Side-chain substitutions in a minibinder against a YbjN domain-containing protein

The target was a YbjN domain-containing protein from Segatella hominis.

Target sequence: MEKNKQLVMKVLKDMGYEPELDSDQDIRLCVEMKRFYFFMPDDEEECYVNLVLPQFTDIKEGKEIIALAACNIITRDMKFLKVYVDKNHESVSASCEFIYTDEDSLRENIVNSMEVMGIVRTFYKRKCAELEN

Starting binder sequence: MTPEEAEEMRRRAENNPELQARAERLRTFMSGIIGRDHLEVFAGIDEDGTAYLIITDKDGEVVTALEVSFSSLQ

Folding the sequences together gives this model.
């Protein structure tokens, strides 16, 4: 396991999470029935994380335009967060990307990202409901 | 939640600087939505000692509550 992945695993465990490596050597963890992935580059000198909450909600048939509008509004109005319709147009995902310089900055970025990710589904669904009225 | 219950939860959290800082950061991250939807974000601790970041709408109704882990909570 690369040194940069080892540090992220350590910080997540120190924060009380239970991260694991999947078969592709990607870091994942489950919090409140949500599965998060921490994608990292192969270059162990690159201190970068793409934190993803994949497929956090489905897009009902005929609701693609509403989903796109809600994604745009949430991404525009919430810092740190990208929300997007998946390529198959069947679901919505969220991503927070960051770089870090040391263990403390890594921890701070994870705290902020996980808090924003913890509310994204609620505010996405709230915006969808508003747009349908 | 009644105004009295909300005040008590806020009071329990007012001397918790880490939780207050988290609430302020979440408030900053949501700044684009807060003004449009007239939301409020505050830190609270319930009767059992569980810490939350709480988001309410213009009528004071809870939109969502995010439980936060905090090693000093009882």

All structures and binding outcomes described here were computed predictions, and none was measured by experiment.

1. The first mutant of the parent, meaning the best design so far, carried L39F. Binder L39 lay in a loop against target F123. Predicted affinity was far lower, and the parent was kept. The mutant could not be placed reliably on the target, perhaps because the space beside F123 accommodated leucine but not a broad, rigid ring.

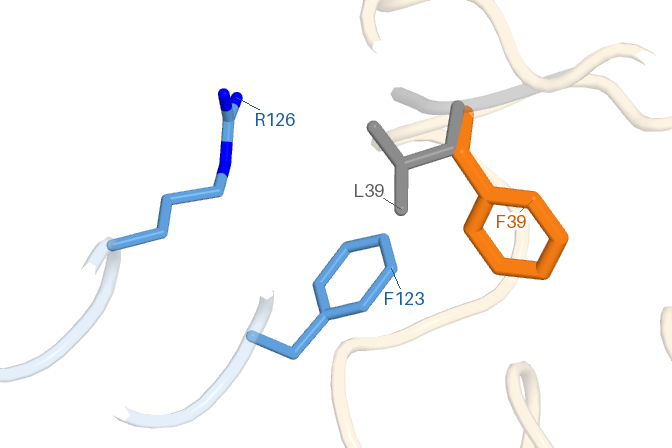
L39F near target F123 and R126, with the mutant overlaid on the parent's pose, the old side chain gray, the new one orange and target residues blue. Only one of the repeated predictions is pictured each time, with dashes for its possible hydrogen bonds; some don't hold up in repeat predictions, and the text doesn't count them.

2. M30Y and R36H were made together in the binder's second helix. M30 rested against target I119 and F123, while R36 formed a salt bridge with target D77 near the like-charged R76. The pair was computed to be highly unfavorable and was dropped. No dependable binding mode emerged. Tyrosine may have crowded a hydrophobic site, and mostly neutral histidine would replace the salt bridge poorly, but the effects were not separated.

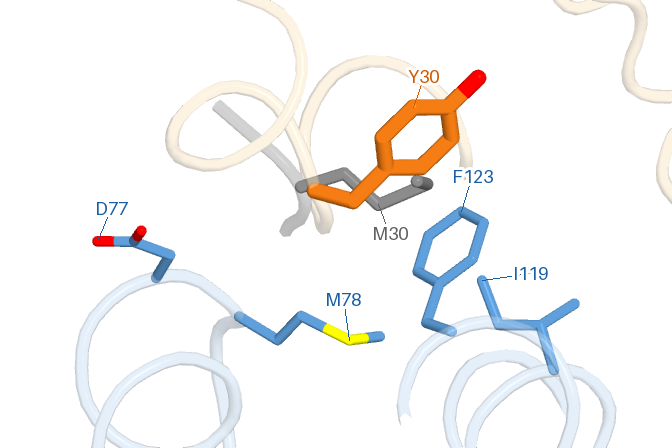
M30Y with target D77, M78, I119 and F123.

3. This mutant combined M30K with L66D. Binder M30 contacted target I119 and F123, and L66, in the third strand, lay against target E115. Predicted affinity fell sharply, so the parent stayed. The complex was too uncertain to assign contacts. Burying lysine among nonpolar groups and bringing aspartate near a glutamate were both plausible costs.

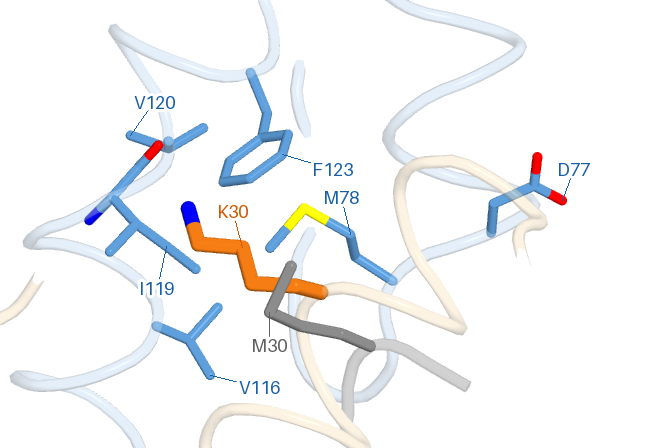
M30K overlaid on the parent's pose, near target M78, I119 and F123.

4. F29N replaced a second-helix ring that touched target K79, N112 and V116; the residue also made a backbone-to-backbone hydrogen bond with K79. Predicted affinity was essentially unchanged, and the substitution was not adopted. Asparagine kept the backbone bond, touched target F80 and hydrogen-bonded to N112, while binder T28 and S31 lost their bonds to K79. Gains and losses may have balanced at this partly polar site.

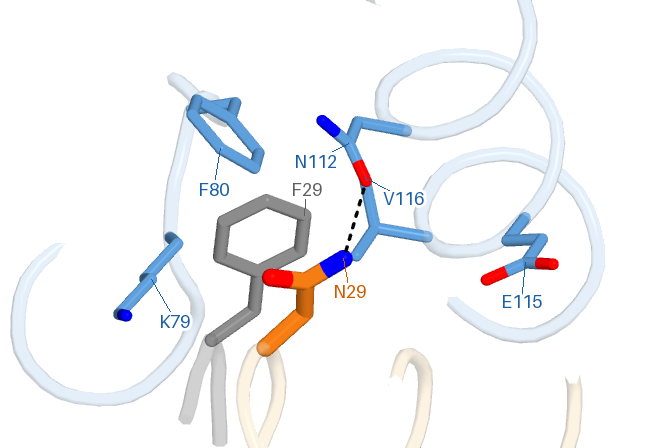
F29N with target K79, F80, N112 and V116.

5. T28Y altered the neighboring binder residue, which was joined to target K79 by a backbone hydrogen bond. The substitution was computed to be favorable, and the mutant became the parent. Y28 preserved that bond and also lay against K79, while binder L66 gained contact with target G118. Lysine has a long hydrocarbon stem, and covering it with an aromatic ring probably helped.

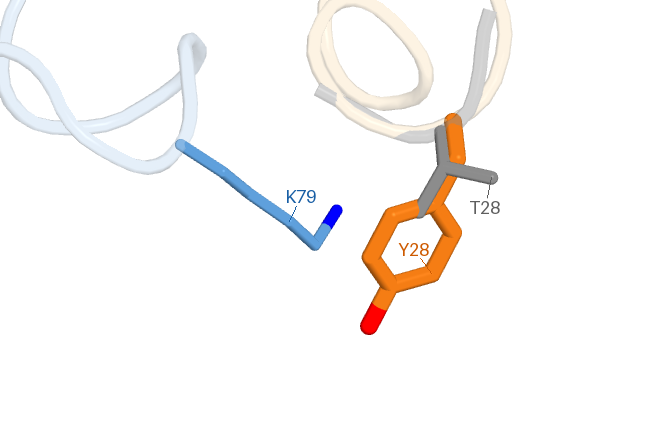
T28Y beside target K79.

6. R25Q and I33M both fell in the second helix. Binder R25 had a salt bridge to target E108 and a hydrogen bond to N112; I33 touched target D77, M78 and F123. Predicted affinity was higher, and both substitutions were carried forward. Q25 only grazed N112, M33 kept the partners of isoleucine, and binder D37 gained a salt bridge with target K127. Flexible methionine may have fitted better, although neither substitution could be credited alone.

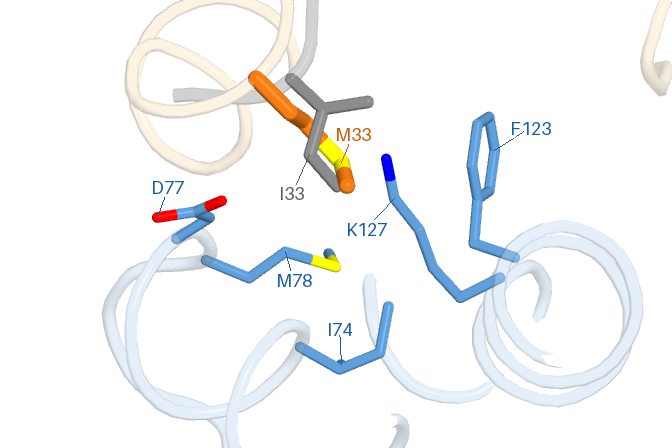
I33M among target I74, D77, M78, F123 and K127.

7. The binder next received L26W, I55E and D57E. L26, in the second helix, lightly touched target E115, V116 and I119; I55, in the second strand, rested against I119 and F123; and loop residue D57 grazed R126. Together they were computed to be strongly unfavorable and were discarded. No reliable pose was found. A charge facing the hydrophobic patch or an oversized tryptophan seemed a likelier cause than the conservative D57E.

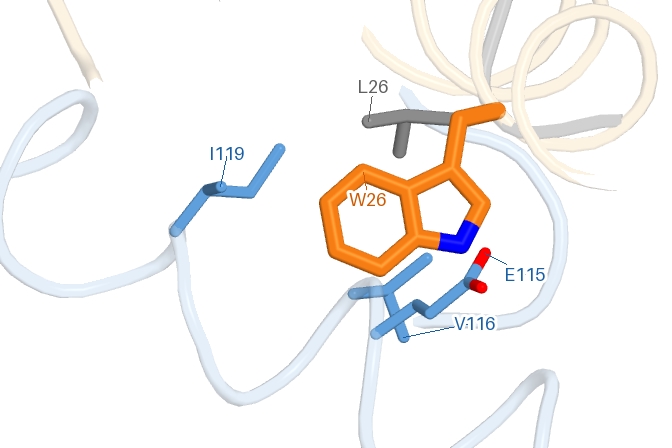
L26W overlaid on the parent's pose, near target E115, V116 and I119.

8. F29L was paired with D57I. In this parent, binder F29 touched target F80, N112 and V116 and shared its backbone bond with K79, while D57 lay marginally against target R126. Predicted affinity was lower, and the parent was retained. L29 lost F80, and I57 still only brushed R126. Binder Q25 gained a hydrogen bond to target N112, but T64 lost contact with target I119. Either the smaller side chain at 29 or the loss of a polar loop residue could have been responsible.

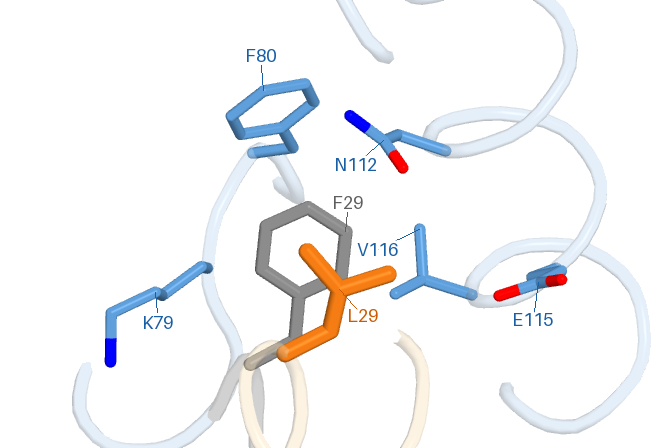
F29L with target K79, F80, N112 and V116.

9. M33E and L66E introduced acidic side chains where binder M33 had touched target D77, M78 and F123, and L66 had touched target E115 and G118. The result was a much lower predicted affinity, and neither was kept. E33 formed a salt bridge with target K127, and binder D37 gained one with target R126. However, E33 sat near D77 and lost M78, while E66 reached target I119 but approached target E32. Repulsion and the cost of stripping water from carboxylates probably outweighed the new ion pairs.

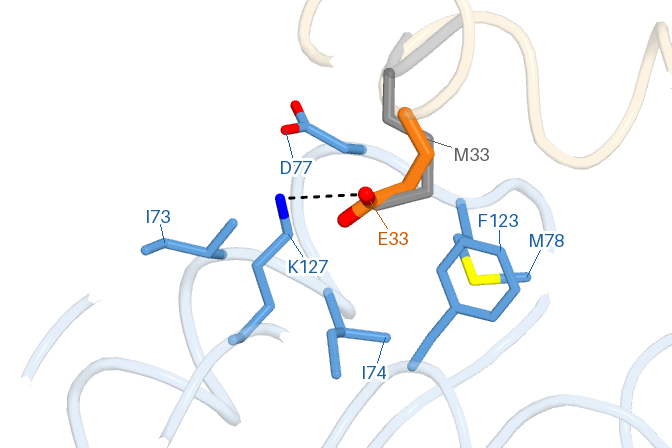
M33E among target D77, M78, F123 and K127.

10. S71A removed a binder loop hydroxyl at a residue that hydrogen-bonded to the backbone of target M15. The substitution was computed to be about neutral, and serine was retained. A71 made only faint contact with M15. The lost bond apparently contributed little, as is common where water can supply an alternative partner.

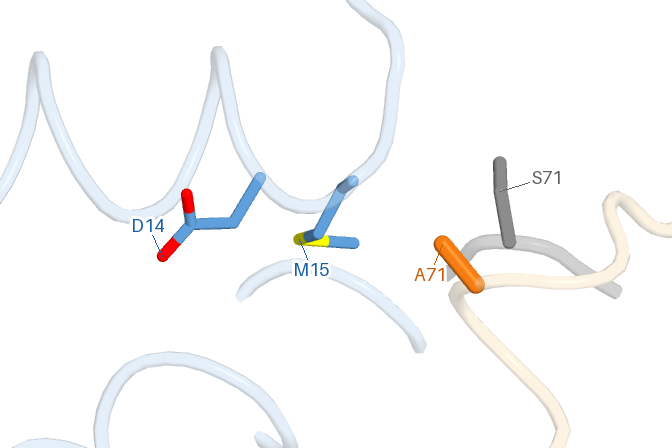
S71A near target D14 and M15.

11. M30Y was tried with V63L. Binder M30 contacted target I119 and F123, and V63, in the third strand, contacted F123 and R126. Predicted affinity was far below that of the parent, which remained in place. No trustworthy complex was obtained. The shared outcome with mutant 2 cast suspicion on tyrosine at 30, though it was never tested alone and leucine at 63 might also have fitted poorly.

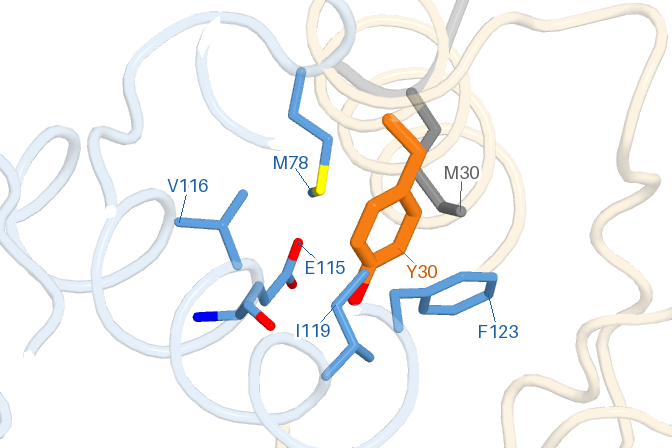
M30Y overlaid on the parent's pose, near target M78, V116, I119 and F123.

12. This mutant carried D37Q and L53R. Binder D37, in the second helix, paired with target K127 near the like-charged E130; L53, in the second strand, just reached target E115. The combination was computed to be very unfavorable and was set aside. Its position on the target was unresolved. Glutamine could not keep the salt bridge, and arginine may have disturbed the binder's own packing despite the acidic target residue nearby.

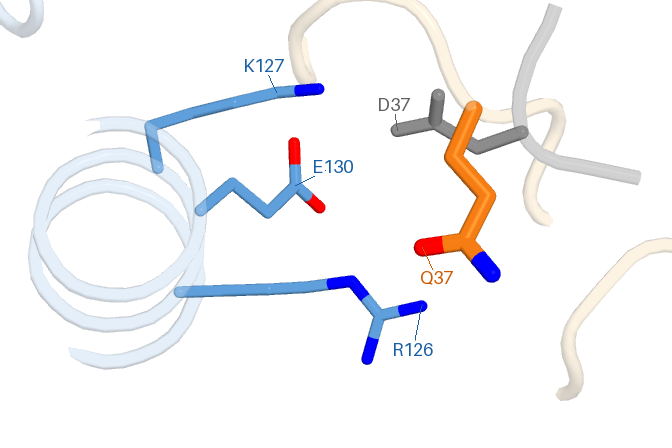
D37Q overlaid on the parent's pose, near target R126, K127 and E130.

13. F29L was then made alone, replacing the binder ring that touched target F80, N112 and V116. Predicted affinity stayed about level, and the parent was unchanged. Leucine lost F80 but preserved the other contacts and the backbone bond to K79. Binder Q25 gained a hydrogen bond to N112, and M30 reached target M78. The ring thus appeared dispensable, suggesting that the decline in mutant 8 came from D57I or from the combination.

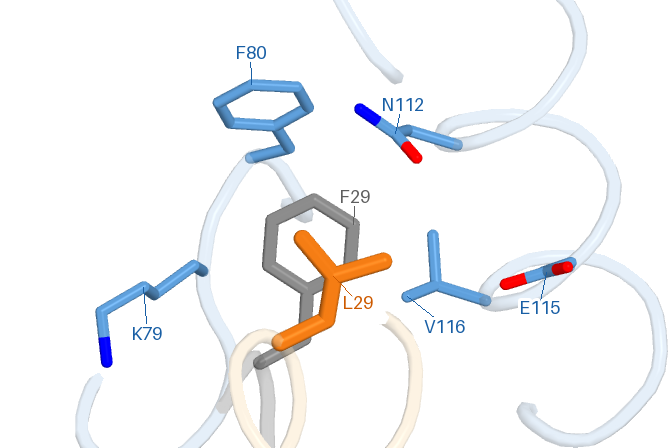
F29L with target K79, F80, N112, E115 and V116.

14. R22Q neutralized a second-helix arginine that lay against target V111 and formed a salt bridge with E115. This was computed to be unfavorable, so arginine stayed. Q22 made only slight contact with E115, and a new hydrogen bond from binder Q25 to target N112 evidently did not compensate. Both the charge and the reach of arginine probably mattered here.

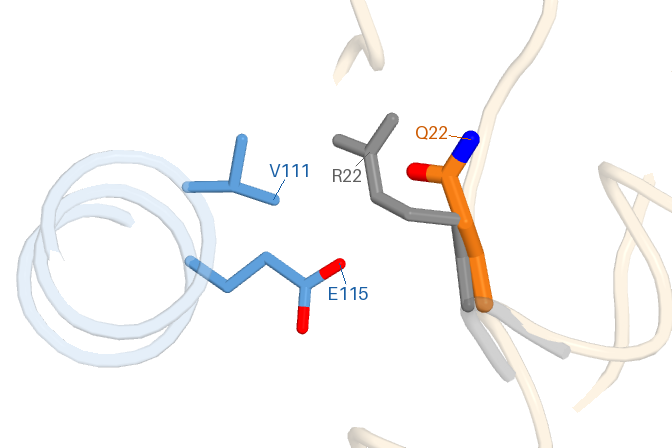
R22Q near target V111 and E115.

15. L53A shortened a binder strand residue that had only marginal contact with target E115. Predicted affinity dropped steeply, and the mutant was not carried forward. A53 had no persistent target partner, while binder M33 gained contact with target K127 and L66 with target I119. These changes did not explain the loss. Leucine may instead have supported the binder's core, which would also fit mutant 12.

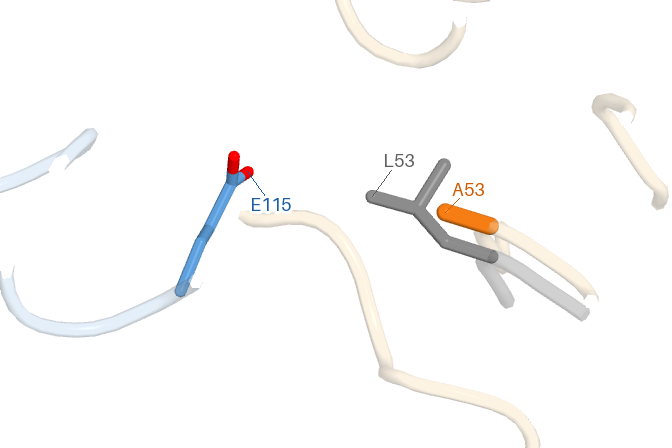
L53A near target E115.

16. R12M, V63I and S72V were introduced together. Binder R12, in the first helix, had no lasting target contact; V63 touched target F123 and R126; and loop residue S72 grazed target V111. The set was computed to be favorable and defined a new parent. M12 remained off the interface, I63 kept the same partners, and V72 settled against target M15 and V111, although binder T64 lost target I119. Added nonpolar surface at 63 or 72 may have helped, but no substitution was isolated.

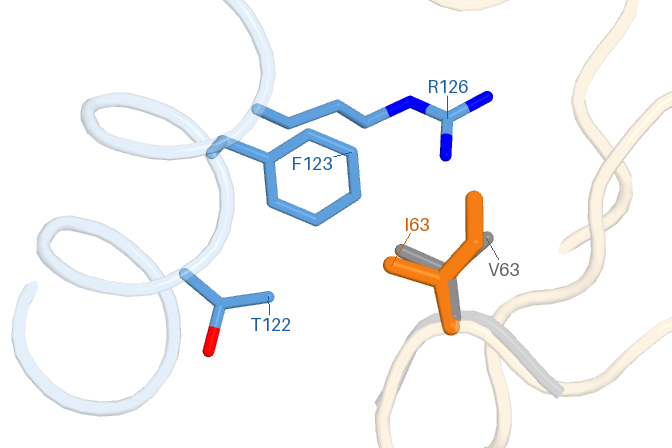
V63I with target T122, F123 and R126.

17. F29Y was combined with R36F. Binder F29 touched target F80, N112 and V116, and R36 paired with target D77 close to R76. Predicted affinity was much lower, and the parent stood. Y29 retained its contacts, including the backbone bond to K79, and added a hydrogen bond to N112, whereas F36 had no stable target contact. Loss of the salt bridge was the likelier cause, consistent with mutant 2, though neither mutant changed R36 alone.

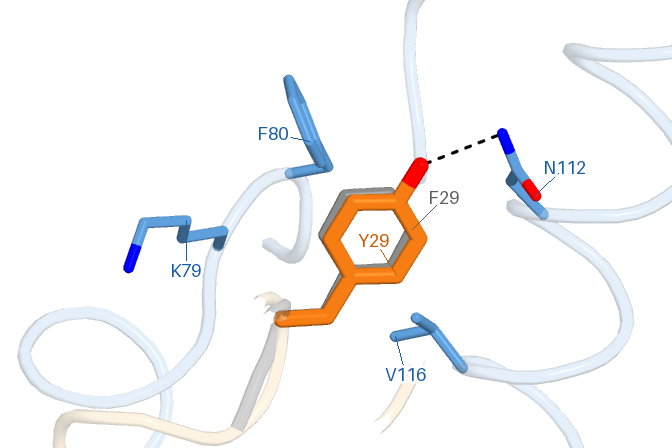
F29Y with target K79, F80, N112 and V116.

18. S69P changed a binder loop residue that had no sustained contact with the target. Predicted affinity rose, and the substitution was kept. P69 did not engage the target either, but binder R22 gained a salt bridge with target E108, and F29 gained contact with target K79. Proline restricts backbone motion, so it may have acted indirectly by steadying the loop.

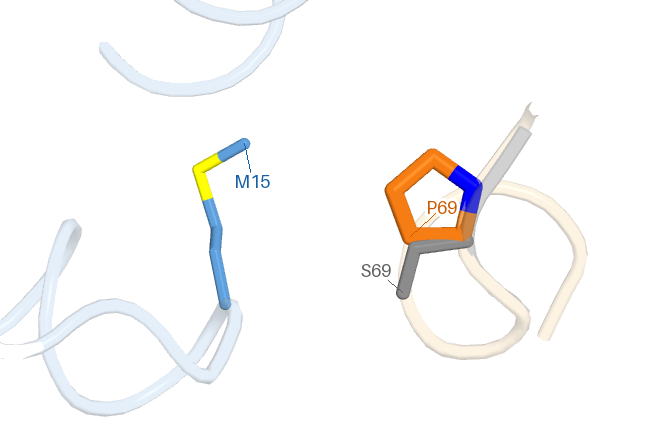
S69P with target M15.

Mutant 18 was the best design overall, with a confidently modelled interface and a predicted affinity far higher than at the start. It carried R12M, R25Q, T28Y, I33M, V63I, S69P and S72V.

Final binder sequence: MTPEEAEEMRRMAENNPELQARAEQLRYFMSGMIGRDHLEVFAGIDEDGTAYLIITDKDGEVITALEVPFSVLQ

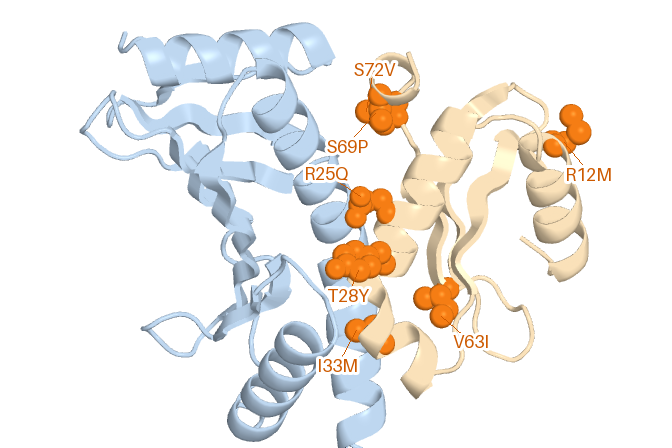
The final complex, with the target pale blue, the binder pale orange and side chains that differ from the start shown as orange spheres.

The predictions favored nonpolar, mostly aliphatic side chains over the target's hydrophobic patch at M78, I119 and F123, supplied by binder M30, M33, L39, I55, I63 and L66. Alongside it, binder Y28, F29, G32 and M33 made backbone hydrogen bonds with target K79 or D77. Tyrosine at 28 was preferred to threonine, while position 29 tolerated leucine or asparagine without gain.

Around this patch, the predictions favored complementary charges: binder R22 facing target E108 and E115 and, on less direct evidence, R36 facing D77 and D37 facing K127. They also favored leucine at binder position 53 and proline at 69, despite little or no target contact, and valine at 72 against target V111 as part of a combined change.

The computed outcomes argued against a ring at binder position 39, a small side chain at 53 and neutralizing R22. From combined substitutions only, they also discouraged aromatic bulk at 26 or 30, charges at 30, 33, 53, 55 or 66, and isoleucine at 57. New salt bridges or hydrogen bonds did not raise predicted affinity when they came with nearby repulsion or the loss of an existing ion pair.